Side-chain substitutions in a nanobody modelled against a response regulatory domain

A binder at this site has to accommodate acidic, basic and nonpolar side chains lying close together, while also satisfying exposed backbone groups across helix, strand and loop. The target is a response regulatory domain-containing protein from Deltaproteobacteria bacterium RBG_13_61_14, and the binder is a 126-residue nanobody. All structures and binding outcomes here are computed predictions, with no experimental affinity data behind them.

Target sequence: MEKKILIVDDEDAIRELIRLTLEDEGYELYEAFDGQQALLKAQEIKPDLIILDVMMPRVVGYMVCREIKENPETQNSTILFISSRSSRTALNTMEMEGGDDYIIKPFEPSELRAKVKKLLGLD

Starting nanobody sequence: QVQLQESGGGLVQAGGSLRLSCAASGGTSSLKTMAWFRQAPGKAREFAAGINVISGDTDYEDSVKGRFTISRDNAKNTMYLQMNSLKPEDTAVYYCAAAKRMIVQGGYEEERFDYWGKGTQVTVSS

In silico complex, binder last:
Amino acid sequence: MEKKILIVDDEDAIRELIRLTLEDEGYELYEAFDGQQALLKAQEIKPDLIILDVMMPRVVGYMVCREIKENPETQNSTILFISSRSSRTALNTMEMEGGDDYIIKPFEPSELRAKVKKLLGLD
Amino acid sequence: QVQLQESGGGLVQAGGSLRLSCAASGGTSSLKTMAWFRQAPGKAREFAAGINVISGDTDYEDSVKGRFTISRDNAKNTMYLQMNSLKPEDTAVYYCAAAKRMIVQGGYEEERFDYWGKGTQVTVSS
Repeated sequence: MEKKILIVDDEDAIRELIRLTLEDEGYELYEAFDGQQALLKAQEIKPDLIILDVMMPRVVGYMVCREIKENPETQNSTILFISSRSSRTALNTMEMEGGDDYIIKPFEPSELRAKVKKLLGLD
Repeated sequence: QVQLQESGGGLVQAGGSLRLSCAASGGTSSLKTMAWFRQAPGKAREFAAGINVISGDTDYEDSVKGRFTISRDNAKNTMYLQMNSLKPEDTAVYYCAAAKRMIVQGGYEEERFDYWGKGTQVTVSS
């Protein structure tokens, strides 16, 4: 079974970078451009992994994470946070908001590939 | 109710090895982080090694880095601590701990952990 990944980021360049990093790894890749689309696609696709940028404007990515984890139909999706913020306060917030792991921007493509493989149990 | 049970402690000569186990039972699907803490006689309990249950990423306290290896067998819900090149200062009660949240690198503080085992004694003689 091919693993399904939903990439959530409001910045086109970042979503394209993530997609290009993962596209030859044998995954089904899906994208969302904001929090509302993310919730709809999480429900529809039930992805194995959601890569979620927590810095999206107007919709805090943490609210998206909480809604996914509180909904029995989507709560099994693994959530990898992406953030440009690494302050102690920002890290504490990621710990409390229910994500499963995190990566800090900027990251190397190989770092993202390895993290995704580990989270999907393919290593 | 999550319960944690340590085993594998004992007496060992300096330079020797031990492998600790921590079996987890009860609502273990909620766990995101597991760790080993240790408490030497007369000292506060301190972090030794930790692992993200989902990704397998690990973190170590500096004094054990390179000598201790944390791992997990997801099928058995069991965490391990392989302790090599043991020193008398490694003598402590070793506690298994688990948390319902992920813990970032460098953030393995006792207060972050929801569940604790009863501990297993490791004694390293000179």

Numbering runs sequentially along each chain and follows no antibody scheme. In the starting model, binder Lys32 in CDR1 pairs with target Asp100, while CDR2 lies against target Asp100, Asp101, Lys115, Lys118 and Leu119. CDR3 gathers around target Glu95, with binder Met102 packing against target residues that include Phe81 and Met94. Each candidate carries one substitution and is compared with the template, meaning the best design so far, initially the starting nanobody.

The complex formed with the binder bearing N52G, in CDR2, is predicted to be much looser than with the template. Binder Asn52 hydrogen-bonds to the backbone of target Asp100, whereas the glycine candidate finds no reliable docked position. Glycine removes the amide and adds flexibility, and either change could unsettle the loop.

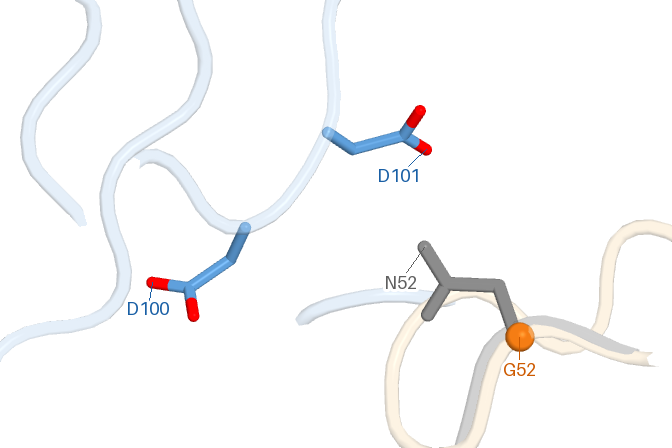
N52G beside target Asp100 and Asp101, with the old side chain in gray, the new one in orange and target residues in blue. Only one of the repeated predictions is pictured each time, with dashes for its possible hydrogen bonds; some don't hold up in repeat predictions, and the text doesn't count them.

When V104T is introduced into CDR3, predicted binding improves greatly. Binder Val104 rests against target Leu91, Glu95 and Tyr102 and makes a backbone hydrogen bond to Glu95. Threonine preserves all of this and adds hydrogen bonds to target Arg88 and Glu95, while binder Gln105 gains a backbone hydrogen bond to Arg88. Threonine has nearly the shape of valine, so it probably fills the same space while offering a hydroxyl to the charged surroundings. This candidate becomes the template.

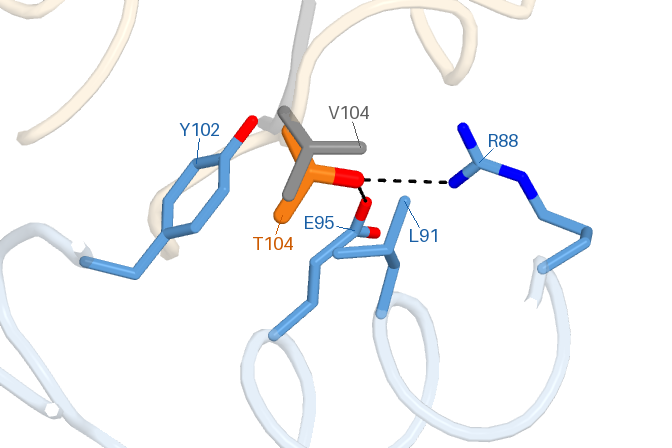
V104T among target Arg88, Leu91, Glu95 and Tyr102.

N52G is assessed next on the Thr104 background, and its computed binding is far weaker than that of the template. The bond to the target Asp100 backbone disappears, and Gly52 makes no lasting contact. Binder Ser55 also loses its hydrogen bond to target Asp101 and its packing on Leu119, and binder Asp57 loses its salt bridge to target Lys118. Asn52 thus appears to position its CDR2 neighbours.

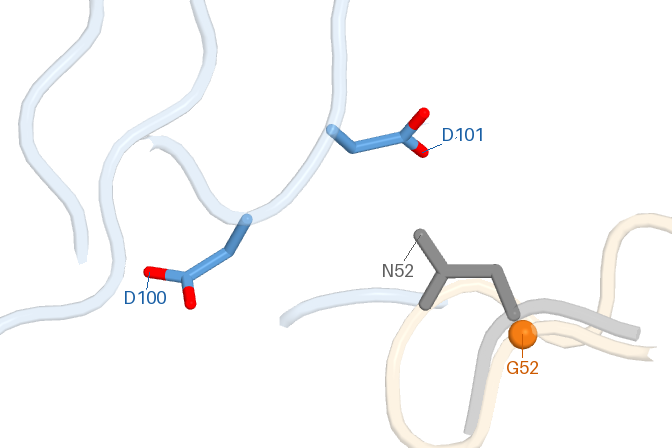
N52G near target Asp100 and Asp101.

For G107F, in CDR3, the prediction points to a loss of affinity. Binder Gly107 only grazes target Arg88 and Glu95, whereas phenylalanine packs against Arg88 and Leu91. However, the hydrogen bonds from binder Thr104 and the Gln105 backbone to Arg88 are lost. The ring seems to disturb polar contacts worth more than the packing it brings, and Gly107 stays.

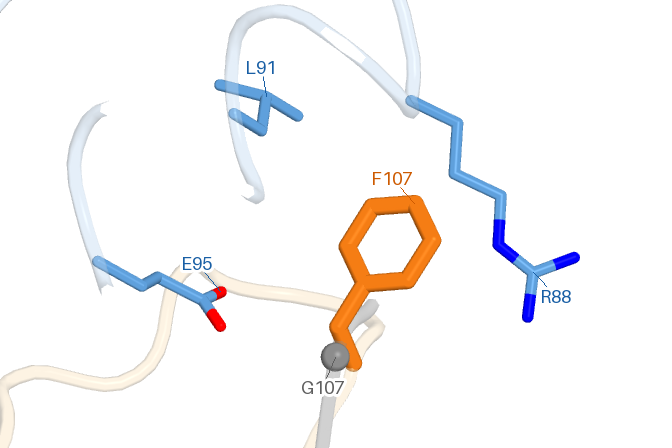
G107F with target Arg88, Leu91 and Glu95.

With Q105L, the modelled association seems to deteriorate. This CDR3 position hydrogen-bonds to target Arg88 and Tyr102 through its backbone, and does so with either side chain. The contacts therefore do not explain the decline. Glutamine is retained.

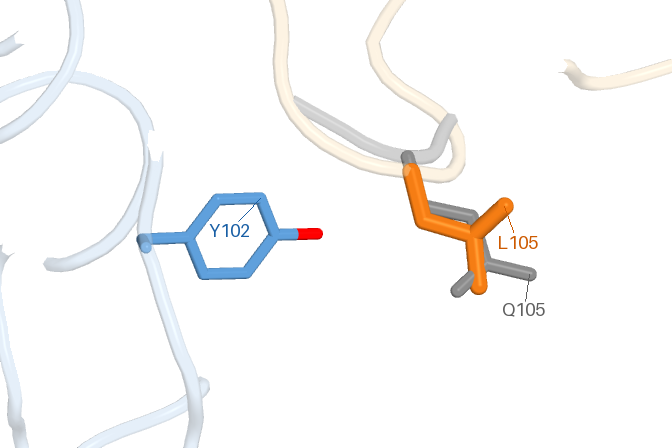
Q105L next to target Tyr102.

The complex with the binder bearing S55F is expected to be far looser than with the template. Binder Ser55, in CDR2, hydrogen-bonds to target Asp101 and sits against Leu119, but the phenylalanine candidate cannot be placed on the target with confidence. The ring lacks a hydroxyl for the carboxylate and is probably too bulky for the space.

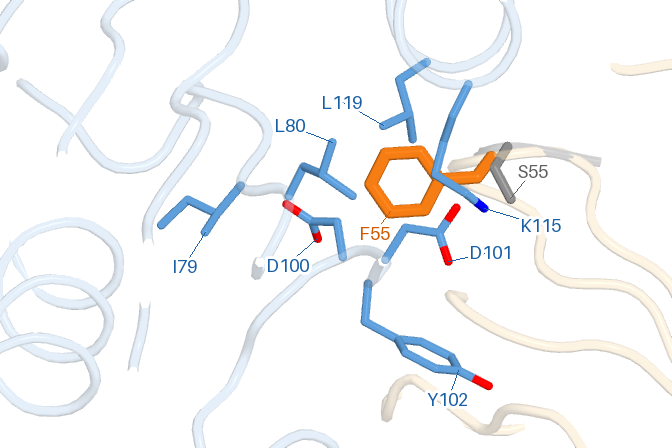
S55F overlaid on the template's pose, with target residues including Asp100, Asp101, Tyr102, Lys115 and Leu119.

When S55Q is introduced, predicted binding is greatly weakened. No dependable binding arrangement emerges to replace the serine's contacts with target Asp101 and Leu119. Glutamine can donate hydrogen bonds, so polarity alone appears insufficient. Both replacements are larger than serine, which suggests that this position needs a short side chain, and Ser55 remains.

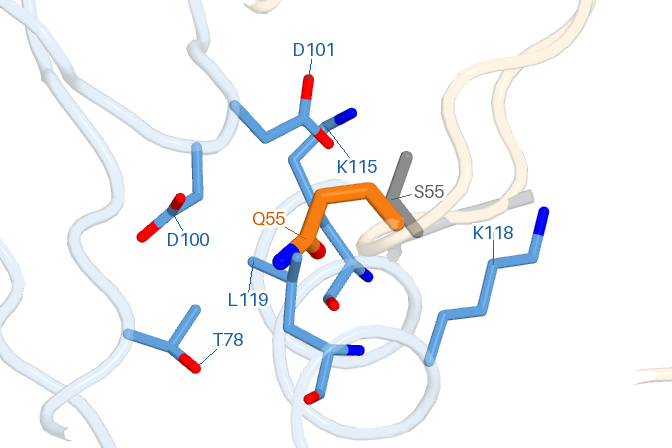
S55Q overlaid on the template's pose, with target residues including Asp100, Asp101, Lys115, Lys118 and Leu119.

The G106P candidate has much weaker computed binding than the template. Binder Gly106 makes only glancing contact with target Arg88, yet with proline the model leaves the position of the nanobody uncertain. Proline restricts the backbone and removes its amide hydrogen, which may prevent CDR3 from taking the shape that presents Thr104 and Gln105. The glycine is kept.

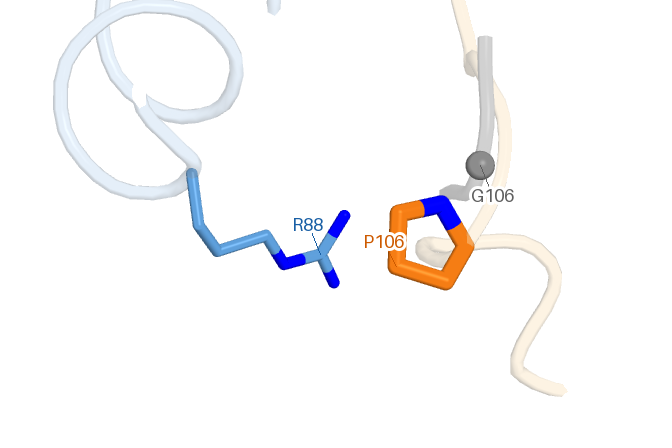
G106P beside target Arg88.

D57F, in CDR2, is flagged for a predicted loss of affinity. Binder Asp57 forms salt bridges with target Lys115 and Lys118, although it also lies near the like charge of target Asp101. Phenylalanine removes that possible repulsion and packs against both lysines, but gives up the ion pairs. The attraction to the lysines apparently matters more, and the template is unchanged.

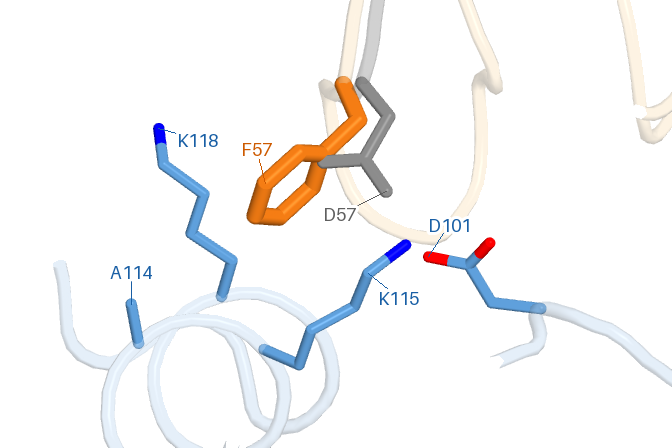
D57F with target Asp101, Ala114, Lys115 and Lys118.

With I54A, the association seems to improve in the prediction. Binder Ile54, in CDR2, packs against target Asp100 and Leu119, whereas alanine only brushes these residues and Lys118. Binder Lys32 also loses its hydrogen bonds to the backbone of target Gly98 and Gly99. These losses do not account for a gain, though a smaller side chain might ease crowding beside the Asp100 carboxylate. This candidate becomes the template, carrying Ala54 and Thr104.

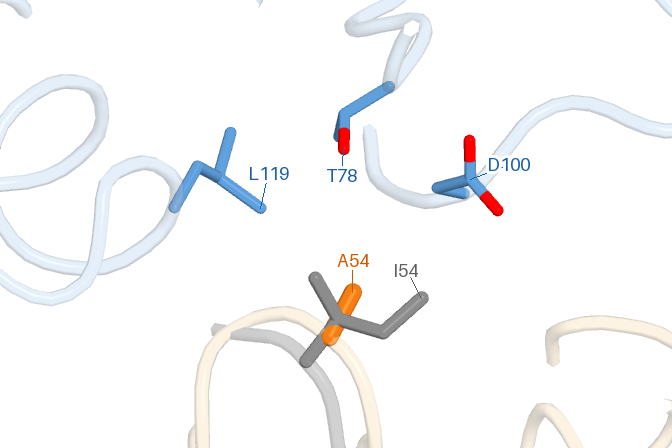
I54A near target Thr78, Asp100 and Leu119.

The complex bearing N52G on this new background is predicted to be much looser than with the template. Gly52 has no stable contact in place of the bond to the target Asp100 backbone. Binder Ser55 now merely rests against target Asp101, without its hydrogen bond or its packing on Leu119, and binder Asp57 again parts from target Lys118. Trimming position 54 does not appear to relieve the dependence on Asn52, which stays.

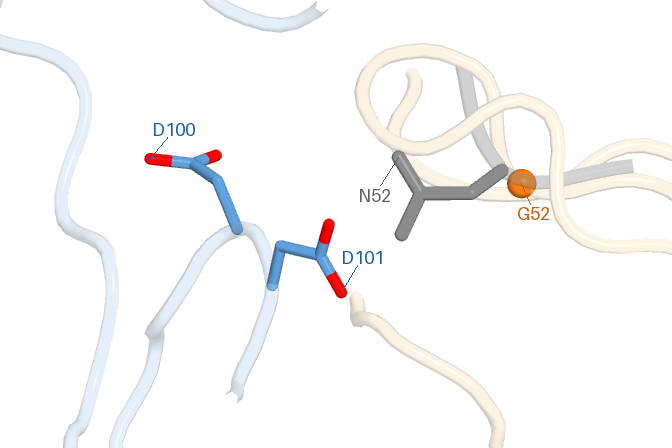
N52G alongside target Asp100 and Asp101.

When T104D is introduced, modelled binding is sharply weakened. The hydrogen bonds and packing of binder Thr104 give way to a complex with no well-defined geometry. Although aspartate might pair with target Arg88, it would put a negative charge against target Glu95 and lacks the methyl group that valine and threonine can offer to Leu91 and Tyr102. An uncharged, branched residue seems to suit the position, and threonine is retained.

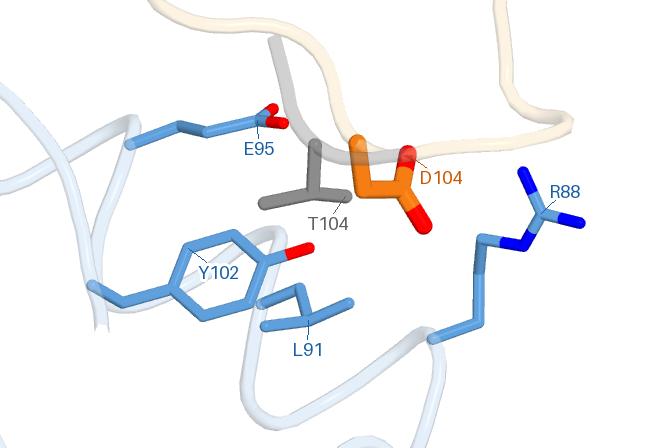
T104D among target Arg88, Leu91, Glu95 and Tyr102.

For the D57Y candidate, predicted binding is far weaker than that of the template. The salt bridges from binder Asp57 to target Lys115 and Lys118 vanish, and tyrosine makes only marginal contact with Lys115. Binder Lys32 regains a hydrogen bond to the target Gly98 backbone, evidently too little to compensate. As with phenylalanine, the missing negative charge is the likely cause, and Asp57 is kept.

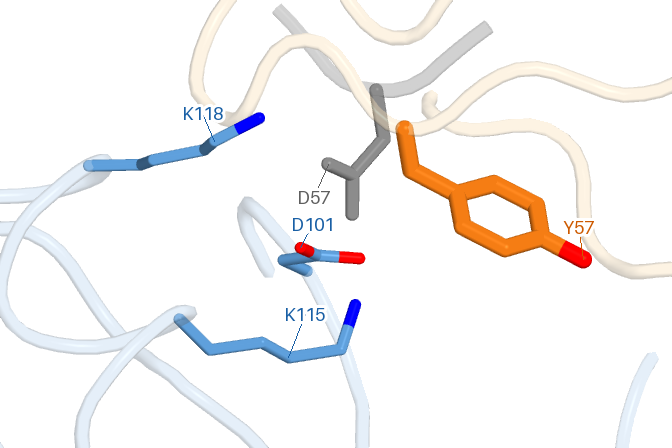
D57Y with target Asp101, Lys115 and Lys118.

K32N, in CDR1, is flagged for a large predicted loss of affinity. Binder Lys32 forms a salt bridge with target Asp100 despite lying near target Lys69, and the asparagine candidate yields no trustworthy docking. Shorter and neutral, asparagine cannot reproduce the ion pair, which probably outweighs any relief from repulsion. Lysine remains in the template.

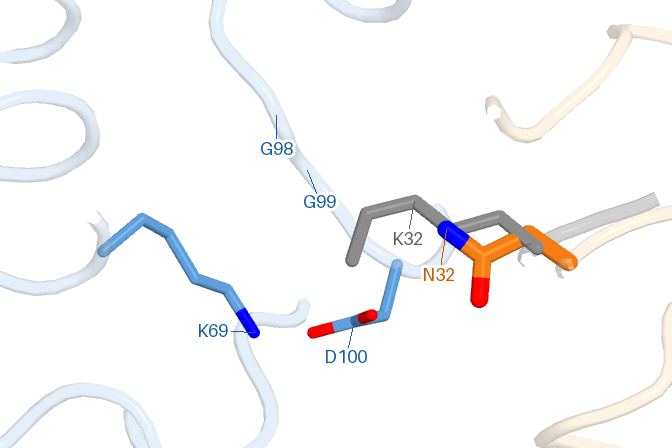
K32N near target Lys69, Gly98, Gly99 and Asp100.

With R112K, in CDR3, the computed association seems to improve greatly. Like the arginine it replaces, binder Lys112 forms a salt bridge with target Glu95, hydrogen-bonds to Asn92 and lies near the positive charge of Arg88. The unchanged contacts leave the gain unexplained, although the smaller ammonium group might fit more comfortably beside Arg88. This candidate becomes the template.

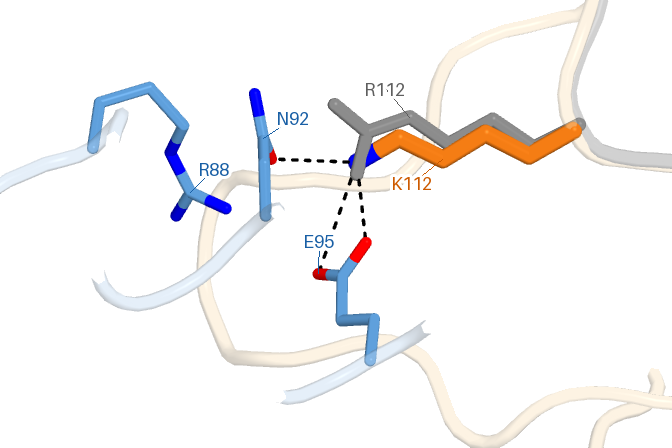
R112K with target Arg88, Asn92 and Glu95.

The complex with the binder bearing N52D is expected to be much looser than with the template. Where binder Asn52 bonds to the target Asp100 backbone, the aspartate candidate settles into no convincing pose. Aspartate matches asparagine in size but has no side-chain hydrogen-bond donor, and it brings negative charge toward target Asp100 and Asp101. Together with the glycine results, this suggests a need for the amide itself, and Asn52 is retained.

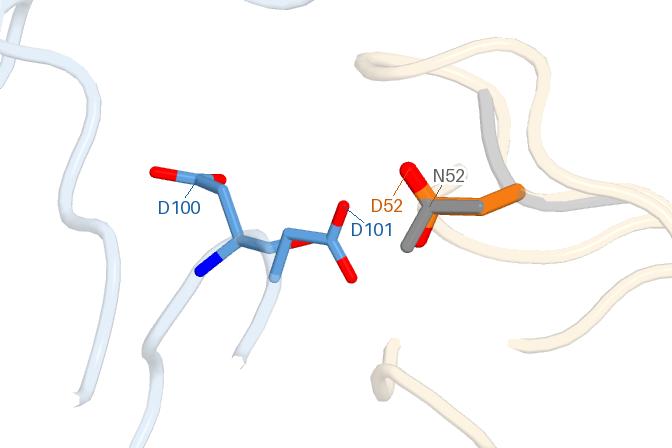
N52D overlaid on the template's pose, with target Asp100 and Asp101.

The best design overall combines I54A, V104T and R112K. Its interface is modelled with confidence, and it is predicted to bind far better than the starting nanobody.

Final nanobody sequence: QVQLQESGGGLVQAGGSLRLSCAASGGTSSLKTMAWFRQAPGKAREFAAGINVASGDTDYEDSVKGRFTISRDNAKNTMYLQMNSLKPEDTAVYYCAAAKRMITQGGYEEEKFDYWGKGTQVTVSS

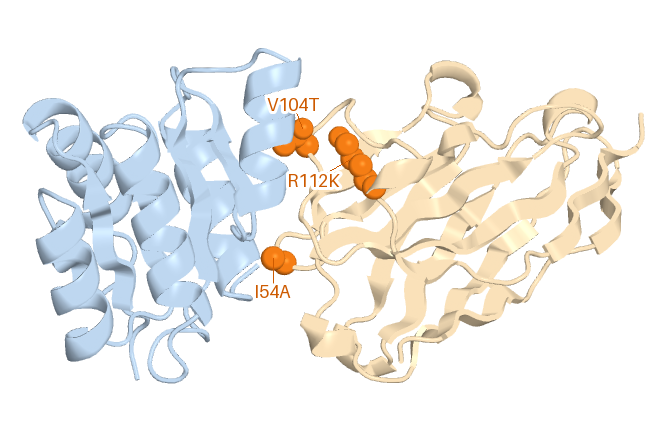
The whole final complex, with the target in pale blue, the binder in pale orange and the side chains that differ from the start as orange spheres.

Against this target, the predictions favor closely matched polar groups over added bulk. Around target Asp100 and Asp101, they favor a positive charge at binder position 32, an asparagine amide at 52, a small residue at 54 and a short hydroxyl side chain at 55. Binder position 57 is best served by a carboxylate facing target Lys115 and Lys118. In CDR3, they favor threonine at 104, which combines packing with hydrogen bonds to target Arg88 and Glu95, along with glutamine at 105, glycine at 106 and 107, and lysine over arginine at 112. Binder Met102 supplies nonpolar packing against target Phe81 and Met94, although its importance is untested. The changes to avoid in the binder are negative charge at 52 or 104, glycine at 52, loss of charge at 32, larger side chains at 55, aromatic rings at 57 or 107, leucine at 105 and proline at 106.